How a nanobody's loops meet a nucleoside 2-deoxyribosyltransferase

The target is a nucleoside 2-deoxyribosyltransferase from the Bacillus cereus group, an enzyme that moves deoxyribose from one nucleobase to another. The binder is a nanobody, a single antibody domain that reaches its target mainly through three loops, CDR1, CDR2 and CDR3. Both chains are numbered sequentially as shown, not by an antibody scheme.

Target sequence: MAYENTGAKKIYLASPFFCEEEIERVAFMEKVLREQGFDVFSPREHQFDQYELFSKEWREVVYLNDMKHLMEADMVVAIYDGEGEGSDQGTIFEVGAGIVAGKFVIVFTEKHDGINLMLTDSCHAFLKGRQEALDYDWKNLPTNYWHGGVR

Starting nanobody: QVQLQESGGGLVQAGGSLKLSCTASGLTSIIARMGWFRQIARKKREFVASINVGSGSTNYLDSVKGRFIISRDDAKNTLYLQMNSLKPEDTAVYYCAASWYGSGGYNESYYKYWGQGTQVTVSS

Here is the predicted structure of the unmutated complex.
């Protein structure tokens, strides 16, 4: 029998959220994770509007708050996809931080058939497409290695 | 695309009440916060109230605290503003707004979707 964990697991959800496409994708993942009972920290829900946008103060508190929640989380779930063909640099930074901090890191993509080796050879599970995210065994968190192209 | 449609504005005597409504349609699953702003003639548009869609937490302009109540019916995707004890200085065009960010309640630049506005006129 697996060790019983009686608390809800905390997830840091790493994703870009700067356009409708990105927001719709992050909202999908927020729903999936919350329906599984996770305590999800999603940065788009926790902005600091008492500070002027892009001021030094605003940038400092956003970074520190996001890193605090990443460090407190049990897991990182990262959405690899951004607008267009690329990945968001901030999201990839957070994946790397999660790996170094010893977190269980899950990467979701619906737009890419190839992923950089630094992710494929460090992250614990890959979910390709929405059906795989829905079907994943979130209770037991099995490793699920990347089977697509590697760059 | 998110579309917002306000209703409920009108003419009211000082001390009276009005309830504004704002129905959201389209890609509403991405909305994290909704709010009300108002534009008093010849002034900048100002924040009135906001509500976080998930947590229900609210913020208010100090001058309307205790008189205005923001609320939301999640099933109907409808935002309300109950305005009580209305004063002539509350006369304005009231705008419903929505943000894909959970905060940004005070700063209009965080709101990506806006209604056309509804006129509220408070006579003395």
């Amino acid at each position: 029998m697996a060790y019983e964990n009686t608390g809800a697991k905390k997830i840091y959800l790493a994703s870009p959220f700067f356009c409708e496409e990105e927001i719709e994708r992050v909202a999908f993942m927020e729903k999936v994770l919350r329906e599984q009972g996770f305590d999800v920290f999603s940065p788009r829900e926790h902005q600091f509007d008492q500070y002027e946008l892009f001021s030094k103060e605003w940038r400092e508190v956003v970074y520190l708050n996001d890193m605090k929640h990443l460090m407190e989380a049990d897991m990182v779930v990262a959405i690899y996809d951004g607008e267009g063909e690329g990945s968001d640099q901030g999201t990839i930074f957070e994946v790397g931080a999660g790996i170094v901090a010893g977190k269980f890191v899950i990467v979701f993509t619906e737009k890419h058939d190839g992923i950089n080796l630094m992710l494929t050879d460090s992250c614990h599970a890959f979910l390709k497409g929405r059906q795989e995210a829905l079907d994943y065994d979130w209770k037991n968190l099995p490793t699920n290695y990347w089977h697509g192209g590697v760059r | 695309q998110v579309q917002l449609q306000e209703s409920g504005g009108g003419l009211v005597q000082a001390g009276g009440s009005l309830k504004l409504s704002c129905t959201a349609s389209g890609l509403t699953s991405i909305i994290a916060r909704m709010g009300w702003f108002r534009q008093i003639a010849r002034k900048k548009r100002e924040f009135v109230a906001s509500i976080n869609v998930g947590s229900g937490s609210t913020n208010y302009l100090d001058s309307v605290k205790g008189r205005f109540i923001i609320s939301r019916d999640d099933a109907k995707n409808t935002l309300y503003l109950q305005m009580n004890s209305l004063k002539p200085e509350d006369t304005a065009v009231y705008y419903c707004a929505a943000s894909w960010y959970g905060s940004g309640g005070y700063n209009e630049s965080y709101y990506k979707y806006w209604g056309q506005g509804t006129q509220v006129t408070v006579s003395s």

The starting nanobody has an isoleucine at position 30 in CDR1, glycine 54 in CDR2, and a long CDR3 rich in tyrosine and glycine, with tryptophan 100 near its beginning. The model does not settle on a reliable placement for it, so no contact can be assigned to any residue. Structures and rankings here are all computed, each effect being read from a structure prediction model's interface score, and none has been tested at the bench. Each design below is compared with the template, the best design up to that point.

The first design combines two substitutions, isoleucine 30 to glutamine in CDR1 and tryptophan 100 to tyrosine in CDR3. It ranks worse than the template, which is kept. Neither version has a dependable placement, so contacts cannot explain the drop. Both changes give up greasy surface, which may matter, but the pair cannot be separated.

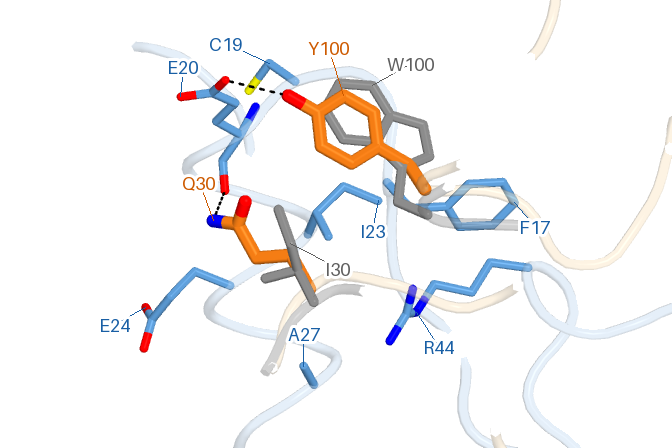
Isoleucine 30 to glutamine and tryptophan 100 to tyrosine, with the old side chains in gray, the new in orange and target residues including Glu20, Ile23 and Arg44 in blue. These views use one predicted model apiece and draw its polar contacts as dashes; the description keeps to bonds found in a majority of the models.

The next design places glycine 102 to lysine and glycine 104 to asparagine together in CDR3. By the model it is less likely to bind, and the template stands. Two flexible glycines gain side chains, one of them positively charged; lost flexibility is a possible cause, though no contacts are available to test it.

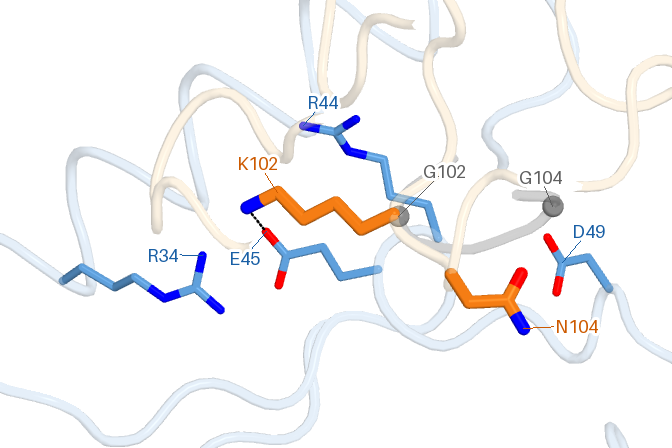
Glycine 102 to lysine and glycine 104 to asparagine, near target residues Arg34, Arg44, Glu45 and Asp49.

Three substitutions follow in one design: isoleucine 30 to leucine, tyrosine 106 to phenylalanine and asparagine 107 to phenylalanine. Predicted affinity decreases, and the template is unchanged. Leucine is a near match for isoleucine, whereas the two CDR3 changes remove polar groups. That loss could be the costlier part, but the placement is too uncertain to say.

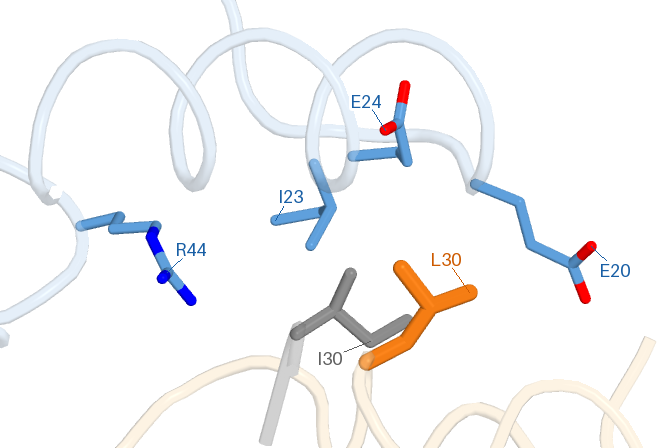
Isoleucine 30 to leucine in CDR1, near target residues Glu20, Ile23, Glu24 and Arg44.

A single substitution, tyrosine 110 to lysine, tests the far end of CDR3. The design scores below the template, which remains in place. Lysine swaps a flat aromatic ring for a flexible charged chain, so the position may favor aromatic character, although no contact is defined here.

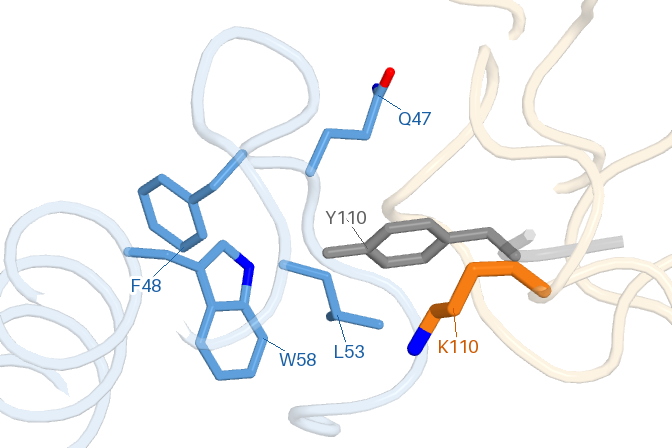
Tyrosine 110 to lysine, near target residues Gln47, Phe48, Leu53 and Trp58.

Glycine 102 to arginine is paired with glycine 104 to leucine. This design also ranks worse, leaving the template as it was. Both new side chains are large, and bulk in a glycine-rich stretch may be poorly tolerated; the contacts neither support nor exclude this.

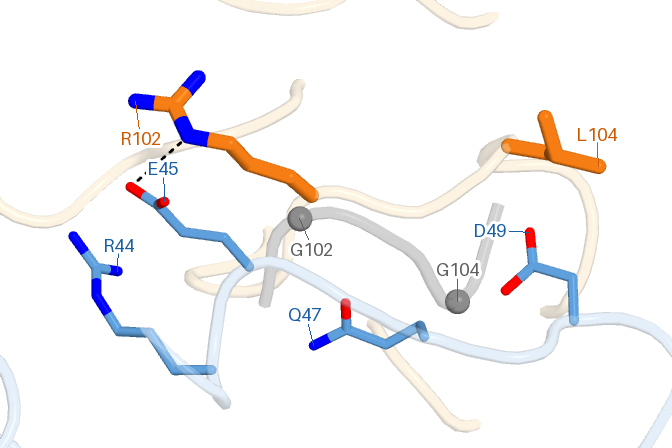
Glycine 102 to arginine and glycine 104 to leucine, near target residues Arg44, Glu45, Gln47 and Asp49.

Next, tryptophan 100 to arginine is made alone. It is expected to reduce affinity, and the template is retained. The substitution trades a broad aromatic surface for a positive charge, which suggests that the ring is useful, even without a settled placement to show where it lies.

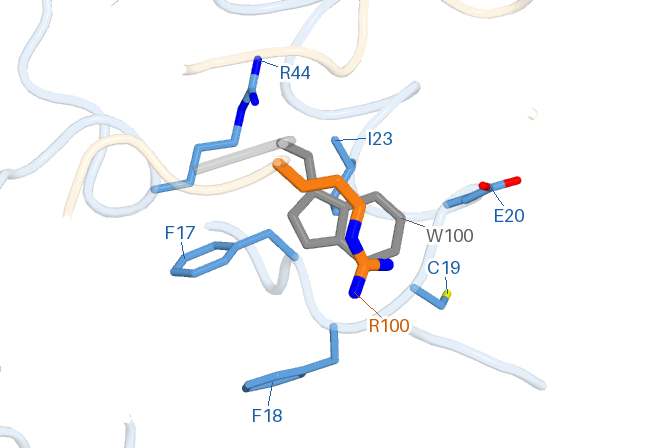
Tryptophan 100 to arginine, near target residues Phe17, Cys19, Glu20, Ile23 and Arg44.

Three neighboring substitutions come together in CDR3: tryptophan 100 to tyrosine, tyrosine 101 to phenylalanine and serine 103 to glycine. The design scores level with the template, which is not replaced. Aromatic rings are kept at 100 and 101, a plausible reason for the small effect, though opposing effects could also cancel out.

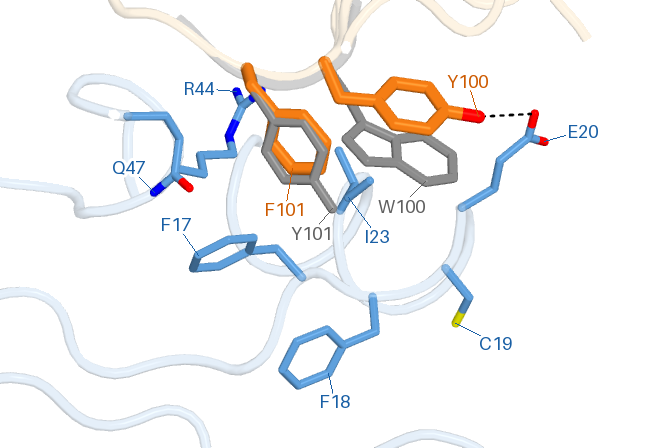
Tryptophan 100 to tyrosine and tyrosine 101 to phenylalanine, near target residues Phe17, Glu20, Arg44 and Gln47.

Another CDR3 design joins glycine 102 to phenylalanine, serine 103 to glycine and tyrosine 106 to phenylalanine. The model ranks it worse, and the template carries on. The largest change in size is at 102, where a bulky ring replaces no side chain at all; that may be the problem, but the three are not tested apart.

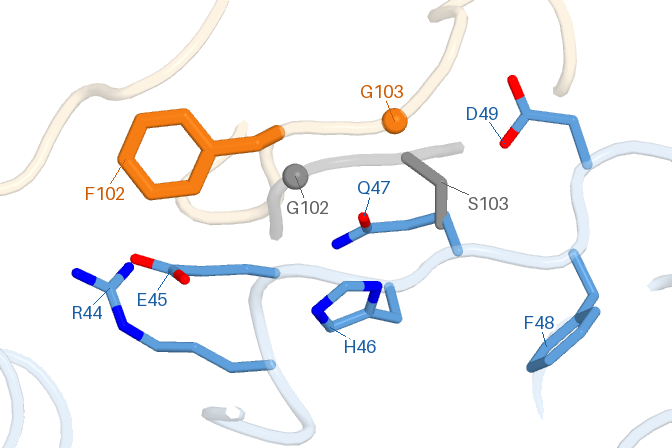
Glycine 102 to phenylalanine and serine 103 to glycine, near target residues Arg44, His46, Phe48 and Asp49.

Glycine 102 to lysine, glycine 104 to tyrosine and tyrosine 106 to asparagine make up the next design. Its predicted affinity is lower than the template's, so nothing is adopted. Size and charge rise at the glycines while an aromatic ring disappears at 106, and without defined contacts the cause stays open.

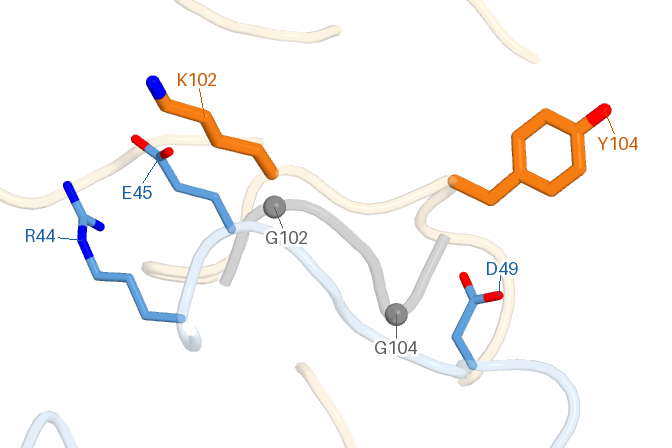
Glycine 102 to lysine and glycine 104 to tyrosine, near target residues Arg44, Glu45 and Asp49.

This design reaches into CDR2 with asparagine 52 to leucine, alongside glycine 102 to threonine in CDR3. It is less likely to bind, by the model, and the template is kept. Threonine is modest in size but stiffens the backbone relative to glycine, a possible cost that cannot be told apart from the change at 52.

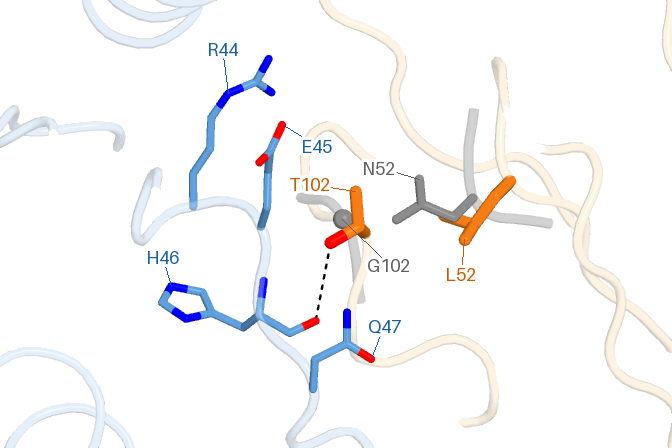
Asparagine 52 to leucine and glycine 102 to threonine, near target residues Arg44, Glu45, His46 and Gln47.

Isoleucine 30 to threonine is a lone substitution in CDR1. It ranks far better and becomes the new template. The nanobody now has a confident predicted placement, in which threonine 30 packs against the target's Ile23 while its backbone hydrogen-bonds to the target's Arg44. Threonine is smaller and more polar than isoleucine, which may suit this partly charged spot, but with no earlier placement to compare, that is only an inference.

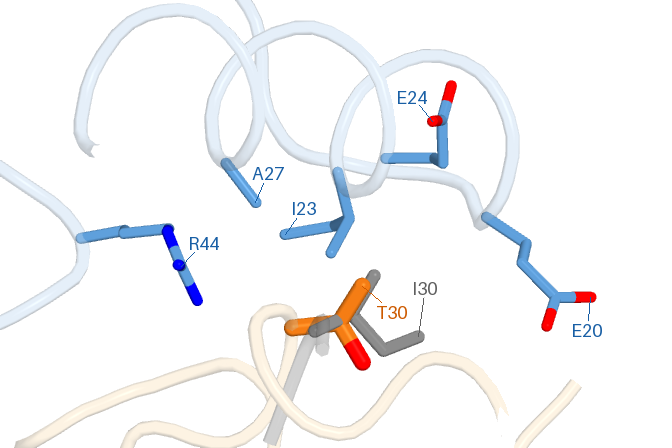
Isoleucine 30 to threonine, near target residues Glu20, Ile23, Glu24, Ala27 and Arg44.

On this template, tryptophan 100 to asparagine is combined with glycine 102 to glutamine. The result ranks far worse, and the template holds. Before the change, tryptophan 100 packs on the target's Cys19, Glu20 and Ile23, and the backbones of both binder residues hydrogen-bond to Arg44. Afterward the confident placement is gone. Asparagine is probably too small and polar to replace the ring's packing, although glutamine at 102 may share the blame.

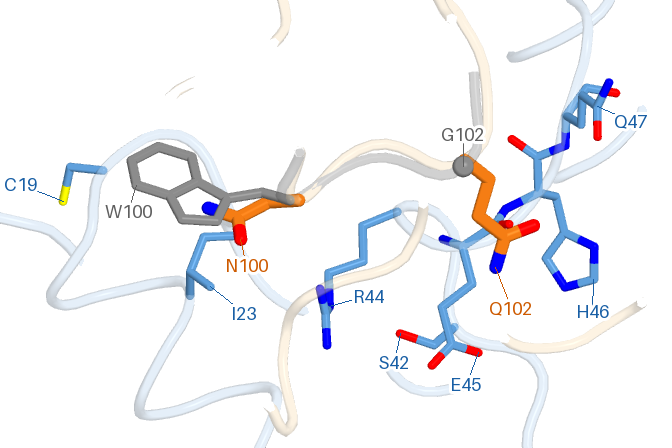
Tryptophan 100 to asparagine and glycine 102 to glutamine, laid onto the template's pose, near target residues Cys19, Ile23 and Arg44.

Serine 103 to valine is tried alone in CDR3. Predicted affinity falls sharply, and the template stays. In the template, serine 103 hydrogen-bonds through its side chain to the target's backbone at His46 and Phe48, and its own backbone pairs with His46. Valine's side chain cannot form hydrogen bonds, a likely contributor to the loss of a confident placement.

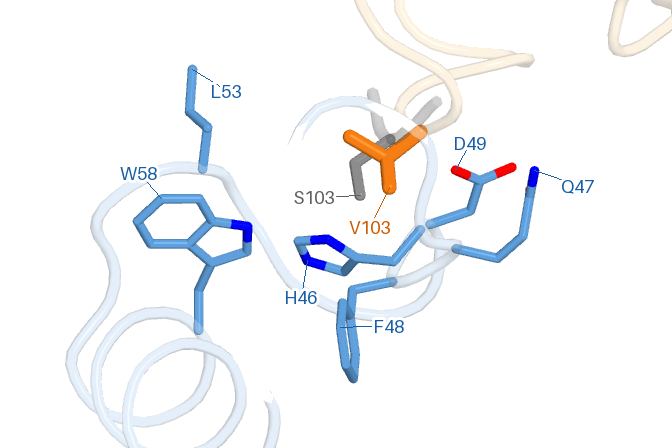
Serine 103 to valine, near target residues His46, Gln47, Phe48 and Asp49.

Glycine 102 to tyrosine is the only substitution in the following design. It scores far below the template, which is retained. The glycine's backbone pairs with that of the target's Arg44, and with tyrosine no reliable placement remains. A bulky side chain probably does not fit where the two backbones run so close.

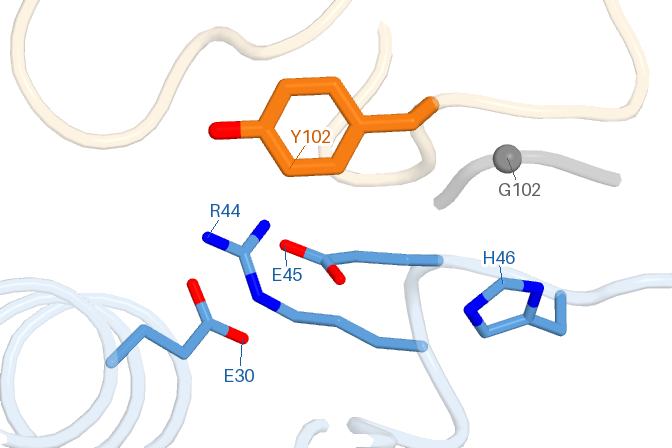
Glycine 102 to tyrosine, near target residues Glu30, Arg44, Glu45 and His46.

Threonine 30 to isoleucine, which restores the original CDR1 residue, is joined by tyrosine 111 to phenylalanine. The design ranks far worse, and the template keeps threonine 30. The threonine's packing on Ile23 and its backbone hydrogen bond to Arg44 are no longer confidently predicted. Tyrosine 111 has no steady contact with the target, so the change at 30 is the likelier cause, though the pair is not separated.

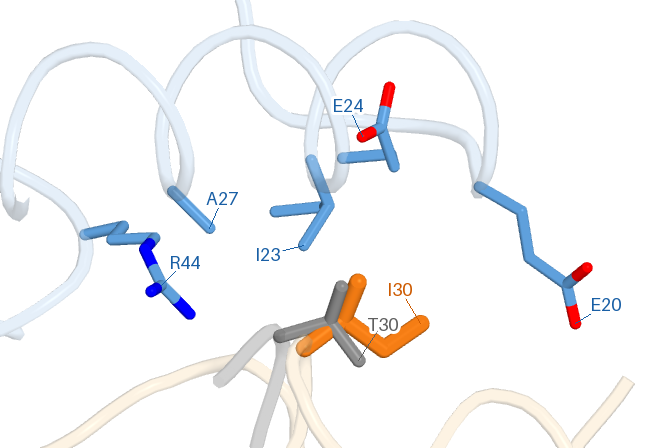
Threonine 30 to isoleucine, near target residues Glu20, Ile23, Glu24, Ala27 and Arg44.

Three substitutions span two loops: glycine 54 to isoleucine in CDR2, with glycine 104 to asparagine and tyrosine 110 to tryptophan in CDR3. Together they score above the template and form the new one. Isoleucine 54 makes only marginal contact with the target's Arg34 and Glu45, and position 104 keeps its backbone hydrogen bond to Asp49. Tyrosine 110 packed on Leu53 and Phe54; tryptophan 110 packs on Gln47, Phe48, Asp49, Leu53 and Trp58. Nearby, serine 103 now hydrogen-bonds to Asp49 through its side chain, and glycine 102 pairs with the backbone of Gln47. The larger ring may account for the wider packing, but the gain belongs to the trio.

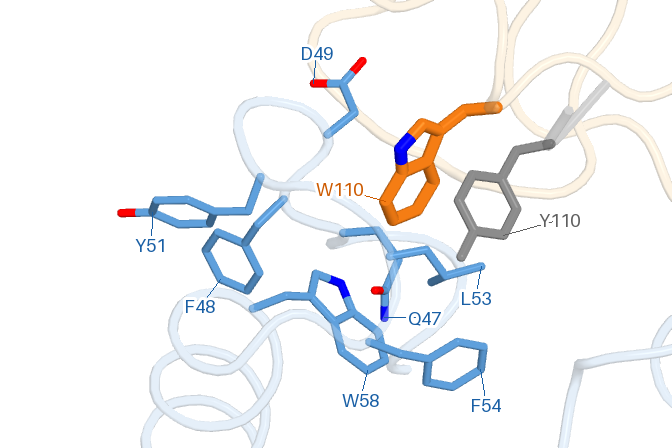
Tyrosine 110 to tryptophan, near target residues Gln47, Phe48, Asp49, Leu53 and Trp58.

Tryptophan 110 to serine then tests that position by itself. The design ranks worse, and the template retains tryptophan. Serine has no steady contact with the target, so all the ring's packing is lost, as are contacts to Asp49 from tyrosine 106 and asparagine 107 of the binder. Serine is probably too small to fill the space.

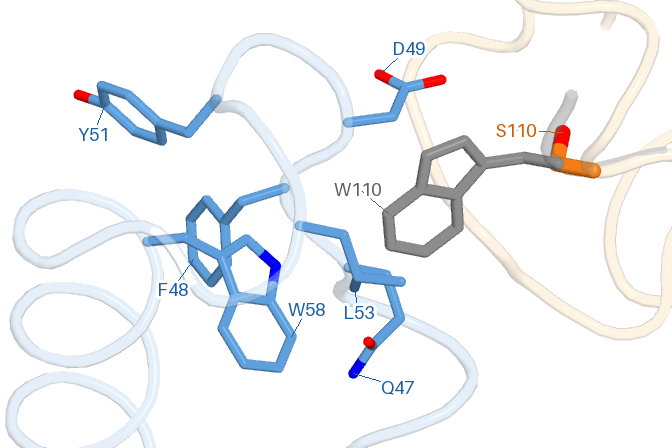
Tryptophan 110 to serine, near target residues Gln47, Phe48, Asp49, Leu53 and Trp58.

Serine 103 to valine appears again, now with lysine 112 to glutamine. This design is expected to enhance affinity, and it becomes the template. Valine 103 keeps the packing on the target's Gln47 and Asp49 but gives up the serine's hydrogen bond to Asp49. Asparagine 107 also loses its contacts with Asp49, and position 112 has no steady contact before or after. The contacts therefore do not explain the gain, and neither substitution can claim it.

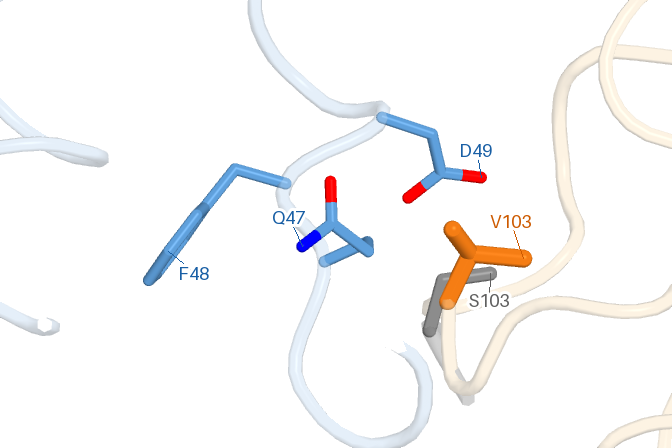
Serine 103 to valine, near target residues Gln47, Phe48 and Asp49.

This last design is the best overall, ranking far better than the starting nanobody, with a confident predicted interface.

Final nanobody: QVQLQESGGGLVQAGGSLKLSCTASGLTSTIARMGWFRQIARKKREFVASINVISGSTNYLDSVKGRFIISRDDAKNTLYLQMNSLKPEDTAVYYCAASWYGVNGYNESWYQYWGQGTQVTVSS

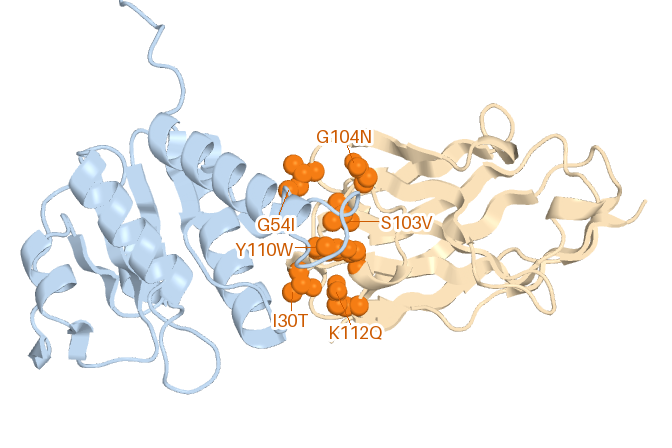
The whole final complex, with the target in pale blue, the nanobody in pale orange and the side chains that differ from the start as orange spheres.

What the predictions favor is a binder that grips two neighboring areas of this target: the helix around Glu20, Ile23 and Glu24, and the stretch from Arg44 to Asp49 with nearby Leu53. At position 30, they favor small, polar threonine over isoleucine, the clearest single gain. At 100, a large aromatic residue looks best: tryptophan packs on the helix, arginine alone ranks worse, and tyrosine gives mixed results in company. Glycine at 102 is worth keeping, since its backbone pairs with Arg44 and Gln47; tyrosine alone is strongly disfavored, and every other replacement ranks worse, though always alongside other changes. Position 110 favors a broad aromatic ring, as lysine and serine each rank worse alone, while tryptophan's advantage over tyrosine is seen only within a trio. Position 103 depends on its surroundings: valine is harmful in one template and part of a gain in another, so it should be retested whenever the loop changes. Isoleucine 54, asparagine 104 and glutamine 112 came with other changes, and their separate worth is unknown. Tyrosine 101 and tyrosine 113 also touch the target, at Phe17 and Glu20 among others, and seem sensible to leave in place. The changes to avoid first are bulk at 102 and the loss of aromatic surface at 100 or 110.